Interviewer: The target is gamma-glutamylcyclotransferase from Betaentomopoxvirus.

Target sequence: MYKYYFGYGANQNINYLIKRYNNYNFINYKIGIILNYSFKLCYSEIIDSVISTVVRDNNNIIYGVLYEISNEMLHLFDKQEHIDKNVYKRIKLPVIILSEEKIVEAYVYQAINDKDTRMASNFYIYKNIILDAVNNILDYPLWYKKYINYKFQDYYDNSNFYHNNLRT

Starting minibinder sequence: MEDIEKEKKKLEKQYDKVIEKLKKKGKMTPKAILLIKAVRIVLKTDDEDGKWIELVPDQLKQLLEIIK

Predicted complex (target, then binder):
């Protein structure tokens, strides 16, 4: 029995995902969008990492990679996303598959706390995994690629603002 | 059931009017084209509980903001 899973963060990087789980089924992906949500970066104190999330935003959409996964793979993603530690929660959202002109419900991981904007040491590695995917997905329009690149720059700029509390 | 189909037809008419305005103002941007396609897929999809149709009003607002 298979479930739909929507990867909008690091799991958009198919090569990263195949390598991590030694699972070539991830090559059988589709491109989808979720209406009324946007990509957001935040910091998780629980795992001391910059993470990505989706937030309700009626003025935006989010692109991602849609995978059909087994229940066993869903369990591994739950562990990776630290469901038991309340880093992420698993929700269902409608995903539009433009090439097939249809809608499916898919599992999406959403950060429980999305308000913390601290920097973490994983930032550049995390950014590179995501931007490697986003910049090379042909189905993503240029305005979306530019928008995601901007979100990483914006996060860097704003987190450095907190480091400037020291007087000269 | 029939209420959902009535609402779909109402939204389709509103949507066609917004599309005509976008064309006349030369505002058929890549994002506008994407939103138009996405909403048409939603309106064509069988929607037993009316859950998909609720996505449409916010997308019409987005398109109207492009027009100003």
């Amino acid at each position: 029995m298979y479930k739909y899973y929507f990867g909008y963060g690091a799991n958009q990087n198919i090569n990263y995902l195949i390598k991590r789980y030694n699972n070539y089924n991830f090559i059988n992906y589709k491109i989808g969008i979720i209406l009324n949500y946007s990509f957001k970066l935040c910091y998780s104190e629980i795992i001391d990492s910059v993470i990505s999330t989706v937030v309700r935003d009626n003025n935006n959409i989010i692109y991602g990679v849609l995978y059909e996964i087994s229940n066993e793979m869903l369990h591994l993603f739950d562990k990776q996303e630290h469901i038991d530690k309340n880093v992420y929660k698993r929700i269902k959202l409608p995903v539009i598959i433009l090439s097939e002109e249809k809608i499916v419900e898919a599992y999406v991981y959403q950060a429980i706390n999305d308000k913390d904007t601290r920097m973490a040491s994983n930032f550049y590695i995390y950014k590179n995994i995501i931007l490697d995917a986003v910049n090379n997905i042909l189905d993503y329009p240029l305005w979306y690629k530019k928008y995601i690149n901007y979100k990483f720059q914006d996060y860097y700029d704003n987190s450095n603002f907190y480091h400037n509390n020291l007087r000269t | 059931m029939e209420d959902i189909e009535k609402e779909k037809k109402k939204l389709e008419k509103q949507y066609d009017k917004v599309i005509e305005k976008l064309k006349k103002k030369g505002k058929m941007t890549p994002k506008a084209i994407l939103l138009i396609k996405a909403v048409r897929i939603v309106l064509k999809t069988d929607d037993e509980d009316g859950k998909w149709i609720e996505l449409v009003p916010d997308q019409l607002k987005q398109l109207l903001e492009i027009i100003k």

Designer: All structures and binding outcomes here are computed predictions, not measurements.

Interviewer: Would A38Y, in the binder's second helix, be expected to raise or lower binding?

Designer: Lower it, most likely. The small alanine rests against the target's L35, whereas the tyrosine variant has no reliable modelled pose. I infer that a large ring lacks room there. The starting design remains the running best.

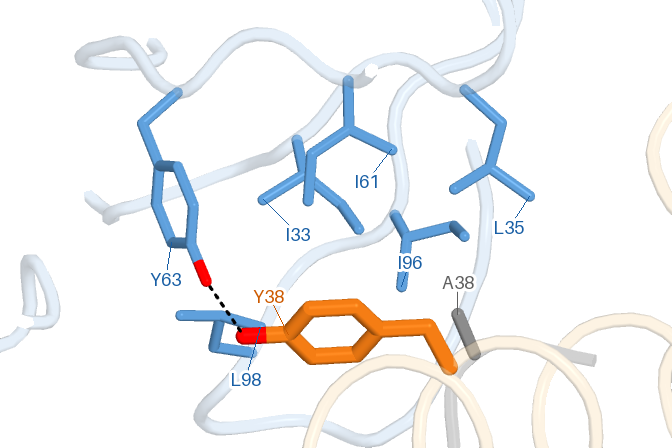
A38Y near target L35, I61 and I96, with the old side chain gray, the new one orange and target residues blue. These views use one predicted model apiece and draw its polar contacts as dashes; the text follows the consensus of the predictions, so the two can differ.

Interviewer: Does K44E, in the same helix, represent an improvement?

Designer: No, predicted binding is neither better nor worse. Lysine forms a salt bridge with target E101, while glutamate finds no lasting partner, and binder L34 also loses target I33. The bridge seems to contribute little, perhaps because water competes for both charges. The replacement is not kept.

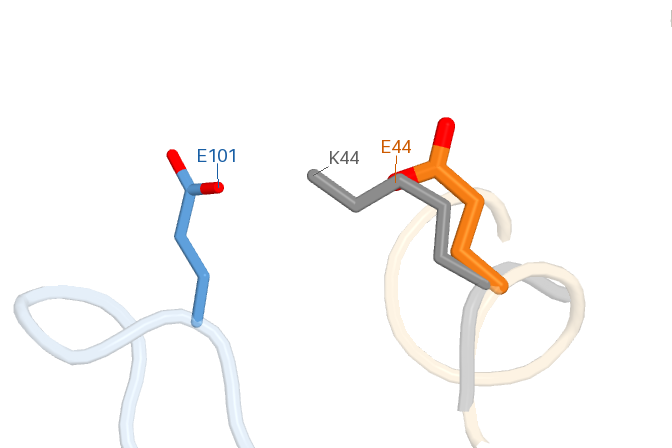
K44E beside target E101.

Interviewer: Say we put L55M into the binder's third helix. Gain, loss, or no real change?

Designer: A predicted gain. Methionine preserves leucine's contacts with target L35 and P94, and a backbone hydrogen bond to target N36 appears. The flexible, unbranched side chain may let the helix settle more comfortably on this nonpolar surface. This becomes the running best.

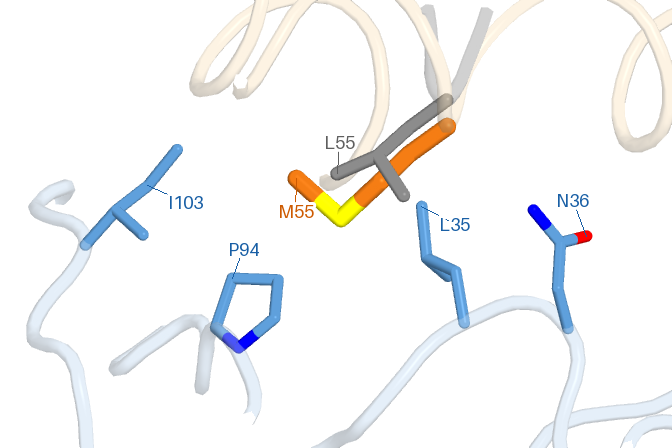
L55M among target L35, N36 and P94.

Interviewer: Is L34K, back in the second helix, expected to be worse at binding than the running best?

Designer: Yes, it is predicted to be far worse. Leucine nestles against target Y63, L98 and W143, but with lysine no dependable pose emerges. A long, positively charged side chain probably fits poorly among these aromatic and aliphatic groups. Leucine stays.

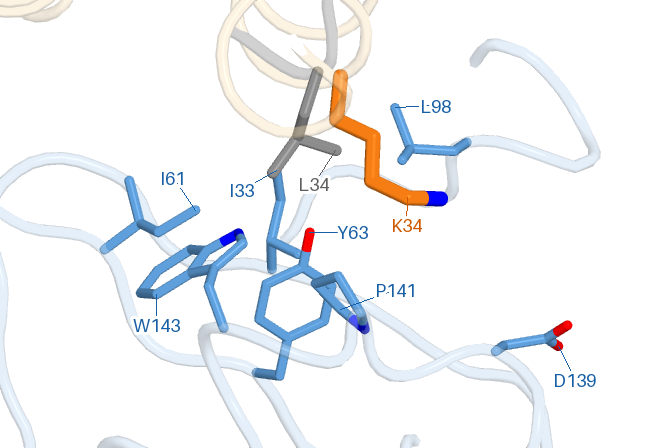
L34K with target Y63, L98 and W143.

Interviewer: Is the pair E54Q and D58N, in the third helix, harmful or helpful?

Designer: Helpful, in the prediction. Binder E54 only grazes target N36, and glutamine makes no persistent contact. The binder's new N58 keeps aspartate's hydrogen bond and packing with the target's own N58, and adds both with target N36, although binder M55 loses target L35.

Neutral amides can both donate and accept hydrogen bonds, which may suit these asparagine-rich loops. Neither replacement is tested alone, so the credit is shared, and both enter the running best.

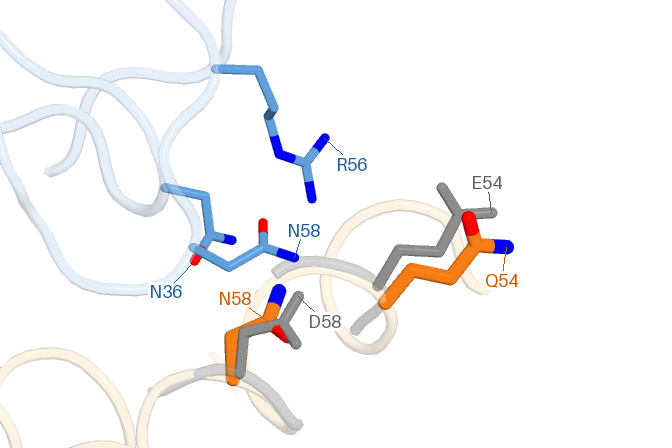
E54Q and D58N near target N36, R56 and N58.

Interviewer: Does I41E, in the second helix, make a better or a worse binder?

Designer: A much worse one, by the prediction. Isoleucine lies against target I96, L98, E101 and K102, while the glutamate variant cannot be placed with confidence. It probably trades nonpolar packing for a partly buried charge close to the negative E101. We keep isoleucine.

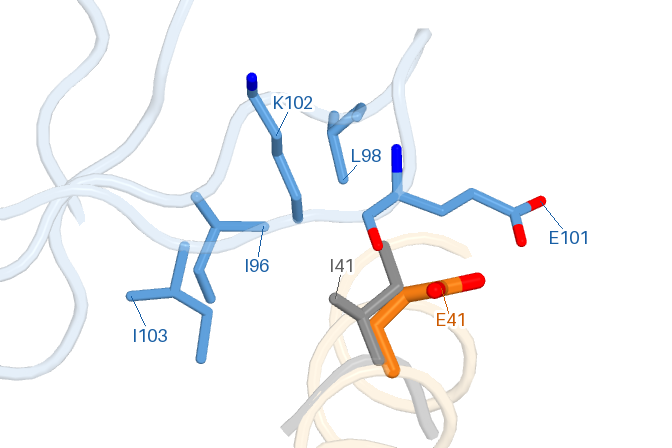
I41E laid onto the earlier design's pose, with target I96, L98, E101, K102 and I103.

Interviewer: Relative to the running best, would L34M be expected to raise or lower binding?

Designer: Neither, most likely. Of leucine's target partners, methionine retains I61 and W143 but gives up Y63 and L98. Meanwhile binder K37 gains a hydrogen bond to the backbone of target L98, and binder V42 reaches target I96. These shifts may cancel out, and the running best stands.

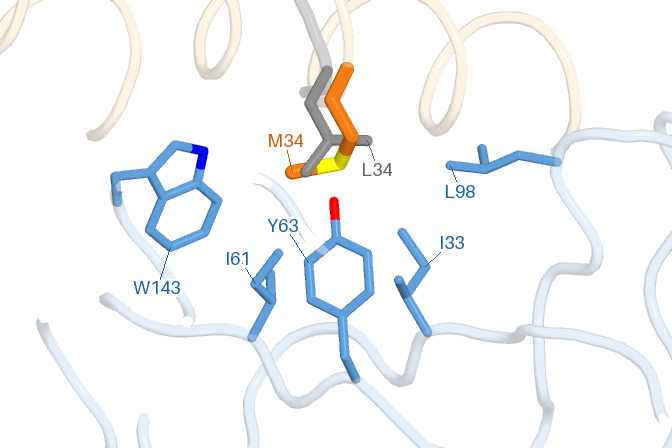
L34M with target I61, Y63, L98 and W143.

Interviewer: Are L34D and W52Y together expected to improve binding?

Designer: Yes, a predicted improvement. Aspartate gives up target I61 and W143, stays against L98 and hydrogen-bonds to Y63. In the binder's third helix, tyrosine keeps tryptophan's packing with target P94 and I103, and turns the contact with E105 into a hydrogen bond. Binder L35 also gains target I61, while binder A38 and V42 gain target I96.

Each new side chain pairs a hydroxyl with a carboxylate across the interface, which plausibly helps, though I cannot separate their effects. Both are carried forward.

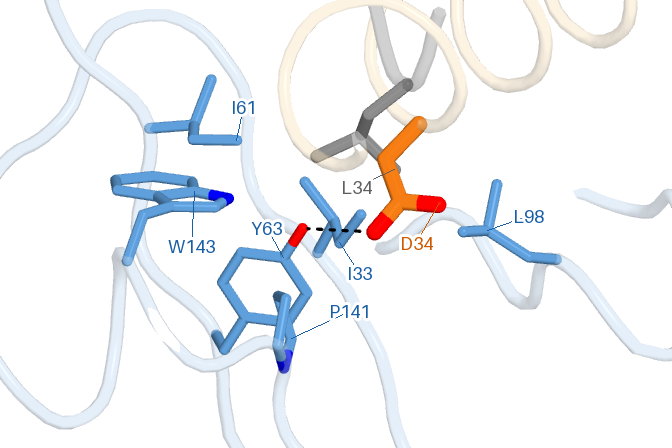
L34D with target I61, Y63, L98 and W143.

Interviewer: Say we introduce Q59T in the third helix. Gain, loss, or no real change?

Designer: A gain is expected. Threonine still touches target L35 but lacks glutamine's hydrogen bond to target N36. Binder M55 and N58 lose their bonds to N36 too, and binder V42 loses target I96. In exchange, binder A38 meets target L35, binder I41 meets target I103, and binder Q62 bonds to the backbone of target N58.

The shorter side chain may allow a snugger overall fit that outweighs those losses. This is the new running best.

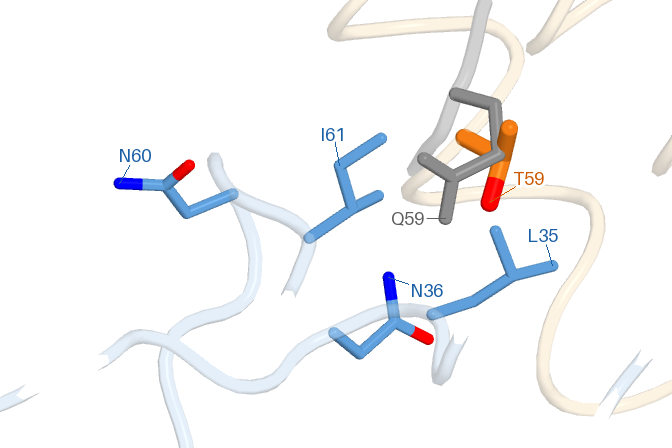
Q59T near target L35, N36 and N60.

Interviewer: Is the I41V variant worse than the running best?

Designer: No, they are predicted to be comparable. Valine, one carbon shorter, loses target L98 but holds I96, E101, K102 and I103. Set beside the glutamate result, this suggests that nonpolar character matters more here than exact length. Isoleucine is retained.

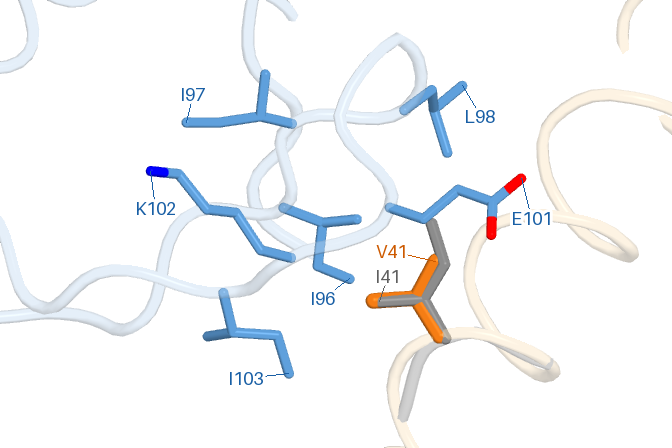
I41V against target I96, L98, E101, K102 and I103.

Interviewer: Are T29V, in a binder loop, and L35A, in the second helix, harmful or helpful together?

Designer: Very harmful, according to the prediction. Binder position 29 has no stable target contact either way. Binder L35 packs against target I61, which alanine hardly reaches. Binder D34 also loses target L98, and binder I41 loses target I103, despite new contacts from binder P30 and K31.

Lost nonpolar packing is a plausible cause, but an effect of T29V on the loop cannot be excluded. Neither is kept.

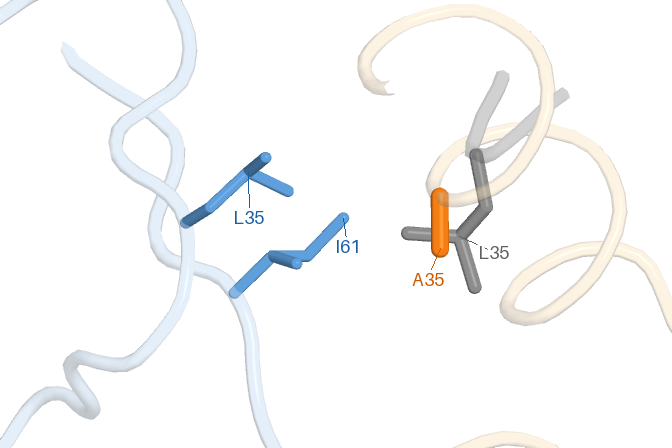
L35A near target L35 and I61.

Interviewer: Does V42A, in the second helix, turn this into a better or a worse binder?

Designer: Neither; modelled binding stays comparable. Valine only brushes target L35, I96 and I103, and alanine just brushes I103. There is apparently little packing to lose. The running best is unchanged.

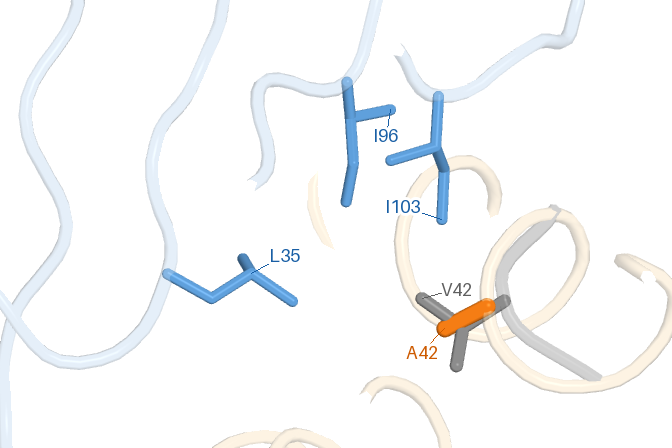
V42A near target L35, I96 and I103.

Interviewer: Would D34N be expected to raise or lower binding?

Designer: Lower it, most likely. Asparagine, like aspartate, hydrogen-bonds to target Y63 and lies against target L98, so the contacts do not explain the drop. Aspartate stays.

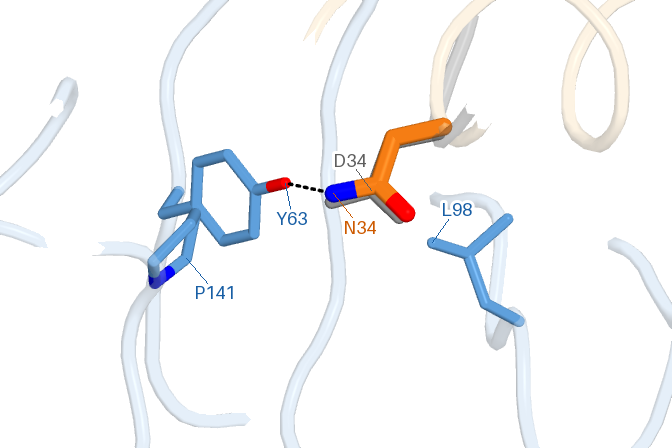
D34N with target Y63 and L98.

Interviewer: Does Q62Y, in the third helix, represent an improvement?

Designer: No, a predicted regression. Glutamine hydrogen-bonds to the backbone of target N58 and N60 and rests against N59 and N60. Tyrosine keeps only the N59 contact. Binder K31, D34 and T59 gain hydrogen bonds, but binder D34, A38 and I41 each lose some packing. A slender amide probably reaches this loop's backbone in a way that a rigid ring cannot, so glutamine remains.

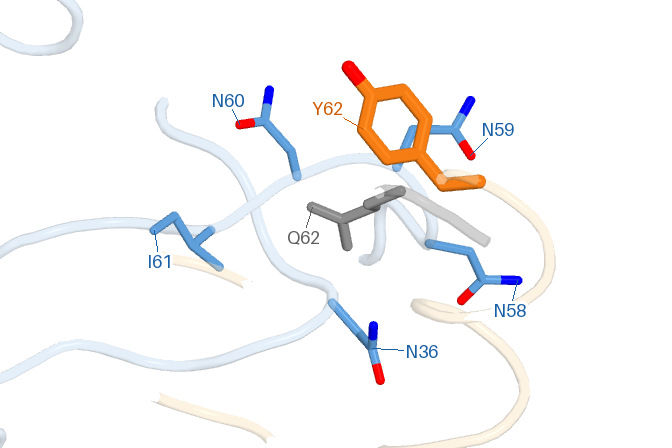
Q62Y beside target N58, N59 and N60.

Interviewer: Say we combine Q62Y with E48P, in a binder loop. Gain, loss, or no real change?

Designer: A predicted loss. Neither glutamate nor proline engages the target steadily, and tyrosine again forfeits both backbone hydrogen bonds, touching only target N59. Since Q62Y alone also does worse, it is the likely cause, and proline does not rescue it. Both are dropped.

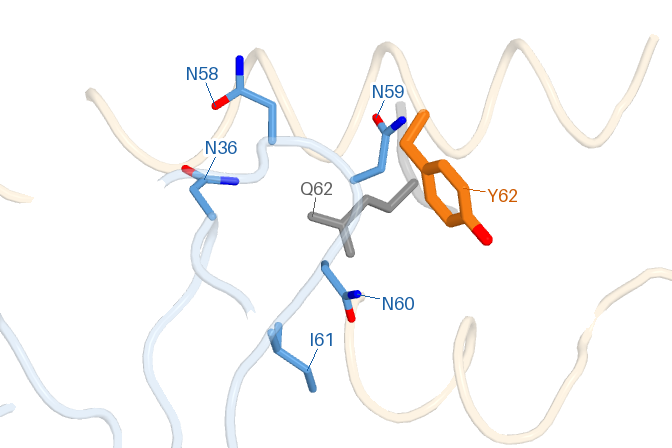
Q62Y, from the paired variant, beside target N58, N59 and N60.

Interviewer: Is the variant with K31H and L35F, both in the second helix, worse than the running best?

Designer: Yes, far worse in the prediction. Histidine sits against target W143 as lysine does. Phenylalanine extends leucine's contact with target I61 to target L35, N59 and N60. Yet despite a few other gains, binder D34 loses target L98, binder I41 loses target I103, and binder Q62 loses its packing with target N60.

The bulky ring may push its neighbors out of place, though histidine could share the blame. Neither goes forward.

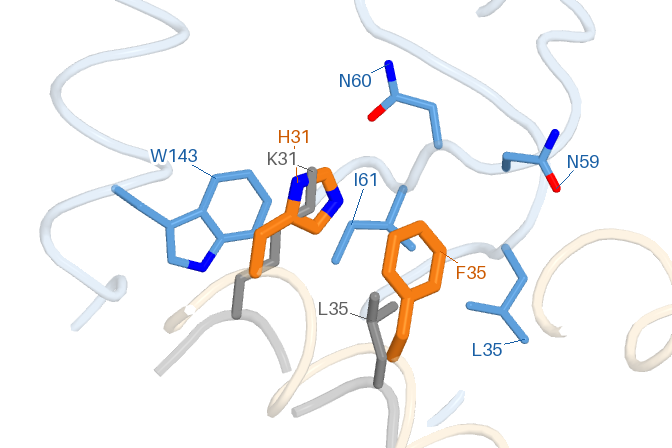
K31H and L35F with target L35, N59, N60, I61 and W143.

Interviewer: Is K31V harmful or helpful to the complex?

Designer: Harmful, as modelled. Valine still touches target W143, but binder Q62 loses its hydrogen bonds to the backbone of target N58 and N60. Lysine's long chain may lie better along the tryptophan ring and help position the binder. We keep lysine.

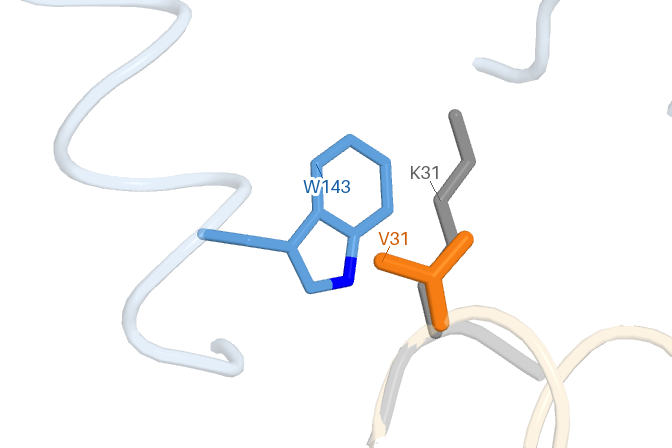
K31V against target W143.

Interviewer: Does D34H make a better or a worse binder?

Designer: Neither; predicted binding stays comparable. Histidine preserves the hydrogen bond to target Y63 and the contact with L98, and adds target P141. A negative charge therefore seems unnecessary here, although asparagine's poorer result suggests that the hydrogen bond alone is not enough. Aspartate is retained.

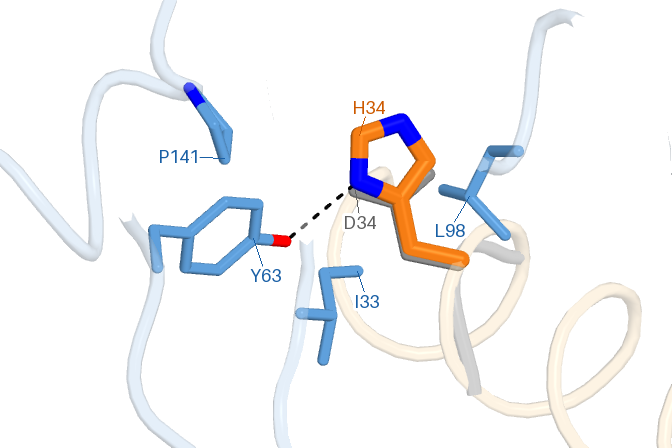
D34H with target Y63, L98 and P141.

Interviewer: Which design is best overall?

Designer: The one from the Q59T round, carrying L34D, W52Y, E54Q, L55M, D58N and Q59T. It is predicted to bind far better than the starting design, with a confidently modelled interface.

Final sequence: MEDIEKEKKKLEKQYDKVIEKLKKKGKMTPKAIDLIKAVRIVLKTDDEDGKYIQMVPNTLKQLLEIIK

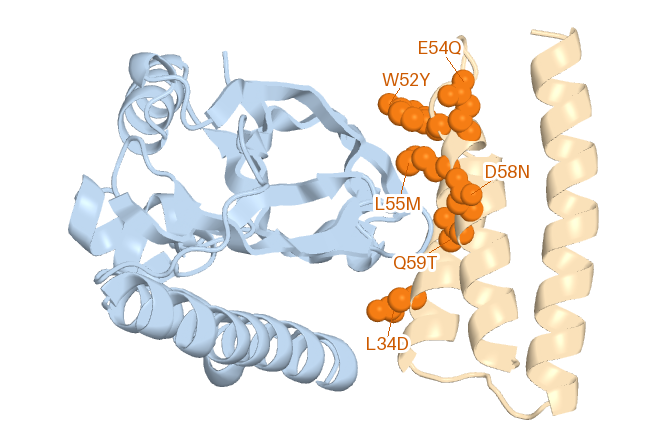
The final complex, with the target pale blue, the binder pale orange and side chains that differ from the start as orange spheres.

Interviewer: What does this target want from a binder?

Designer: The predictions favor modestly sized, nonpolar side chains over the target's L35, I61, P94, I96 and I103. On the binder, that means alanine at 38, isoleucine or valine at 41, methionine at 55 and probably leucine at 35, with a compact threonine at 59.

Around that core, they favor particular polar partners. Aspartate or histidine at binder position 34 bonds to target Y63, and glutamine at 62 reaches the target's loop backbone at N58 and N60. Lysine at 31 suits target W143. Tyrosine at 52, facing target E105, and asparagine at 58, facing target N58, also appear useful, though each improves the prediction only as part of a pair. Binder positions 42 and 44 look more forgiving.

The predictions argue against tyrosine at binder position 38 or 62, glutamate at 41, lysine or asparagine at 34, and valine at 31. Shrinking or enlarging the binder's L35 also looks risky, though that evidence comes only from paired replacements.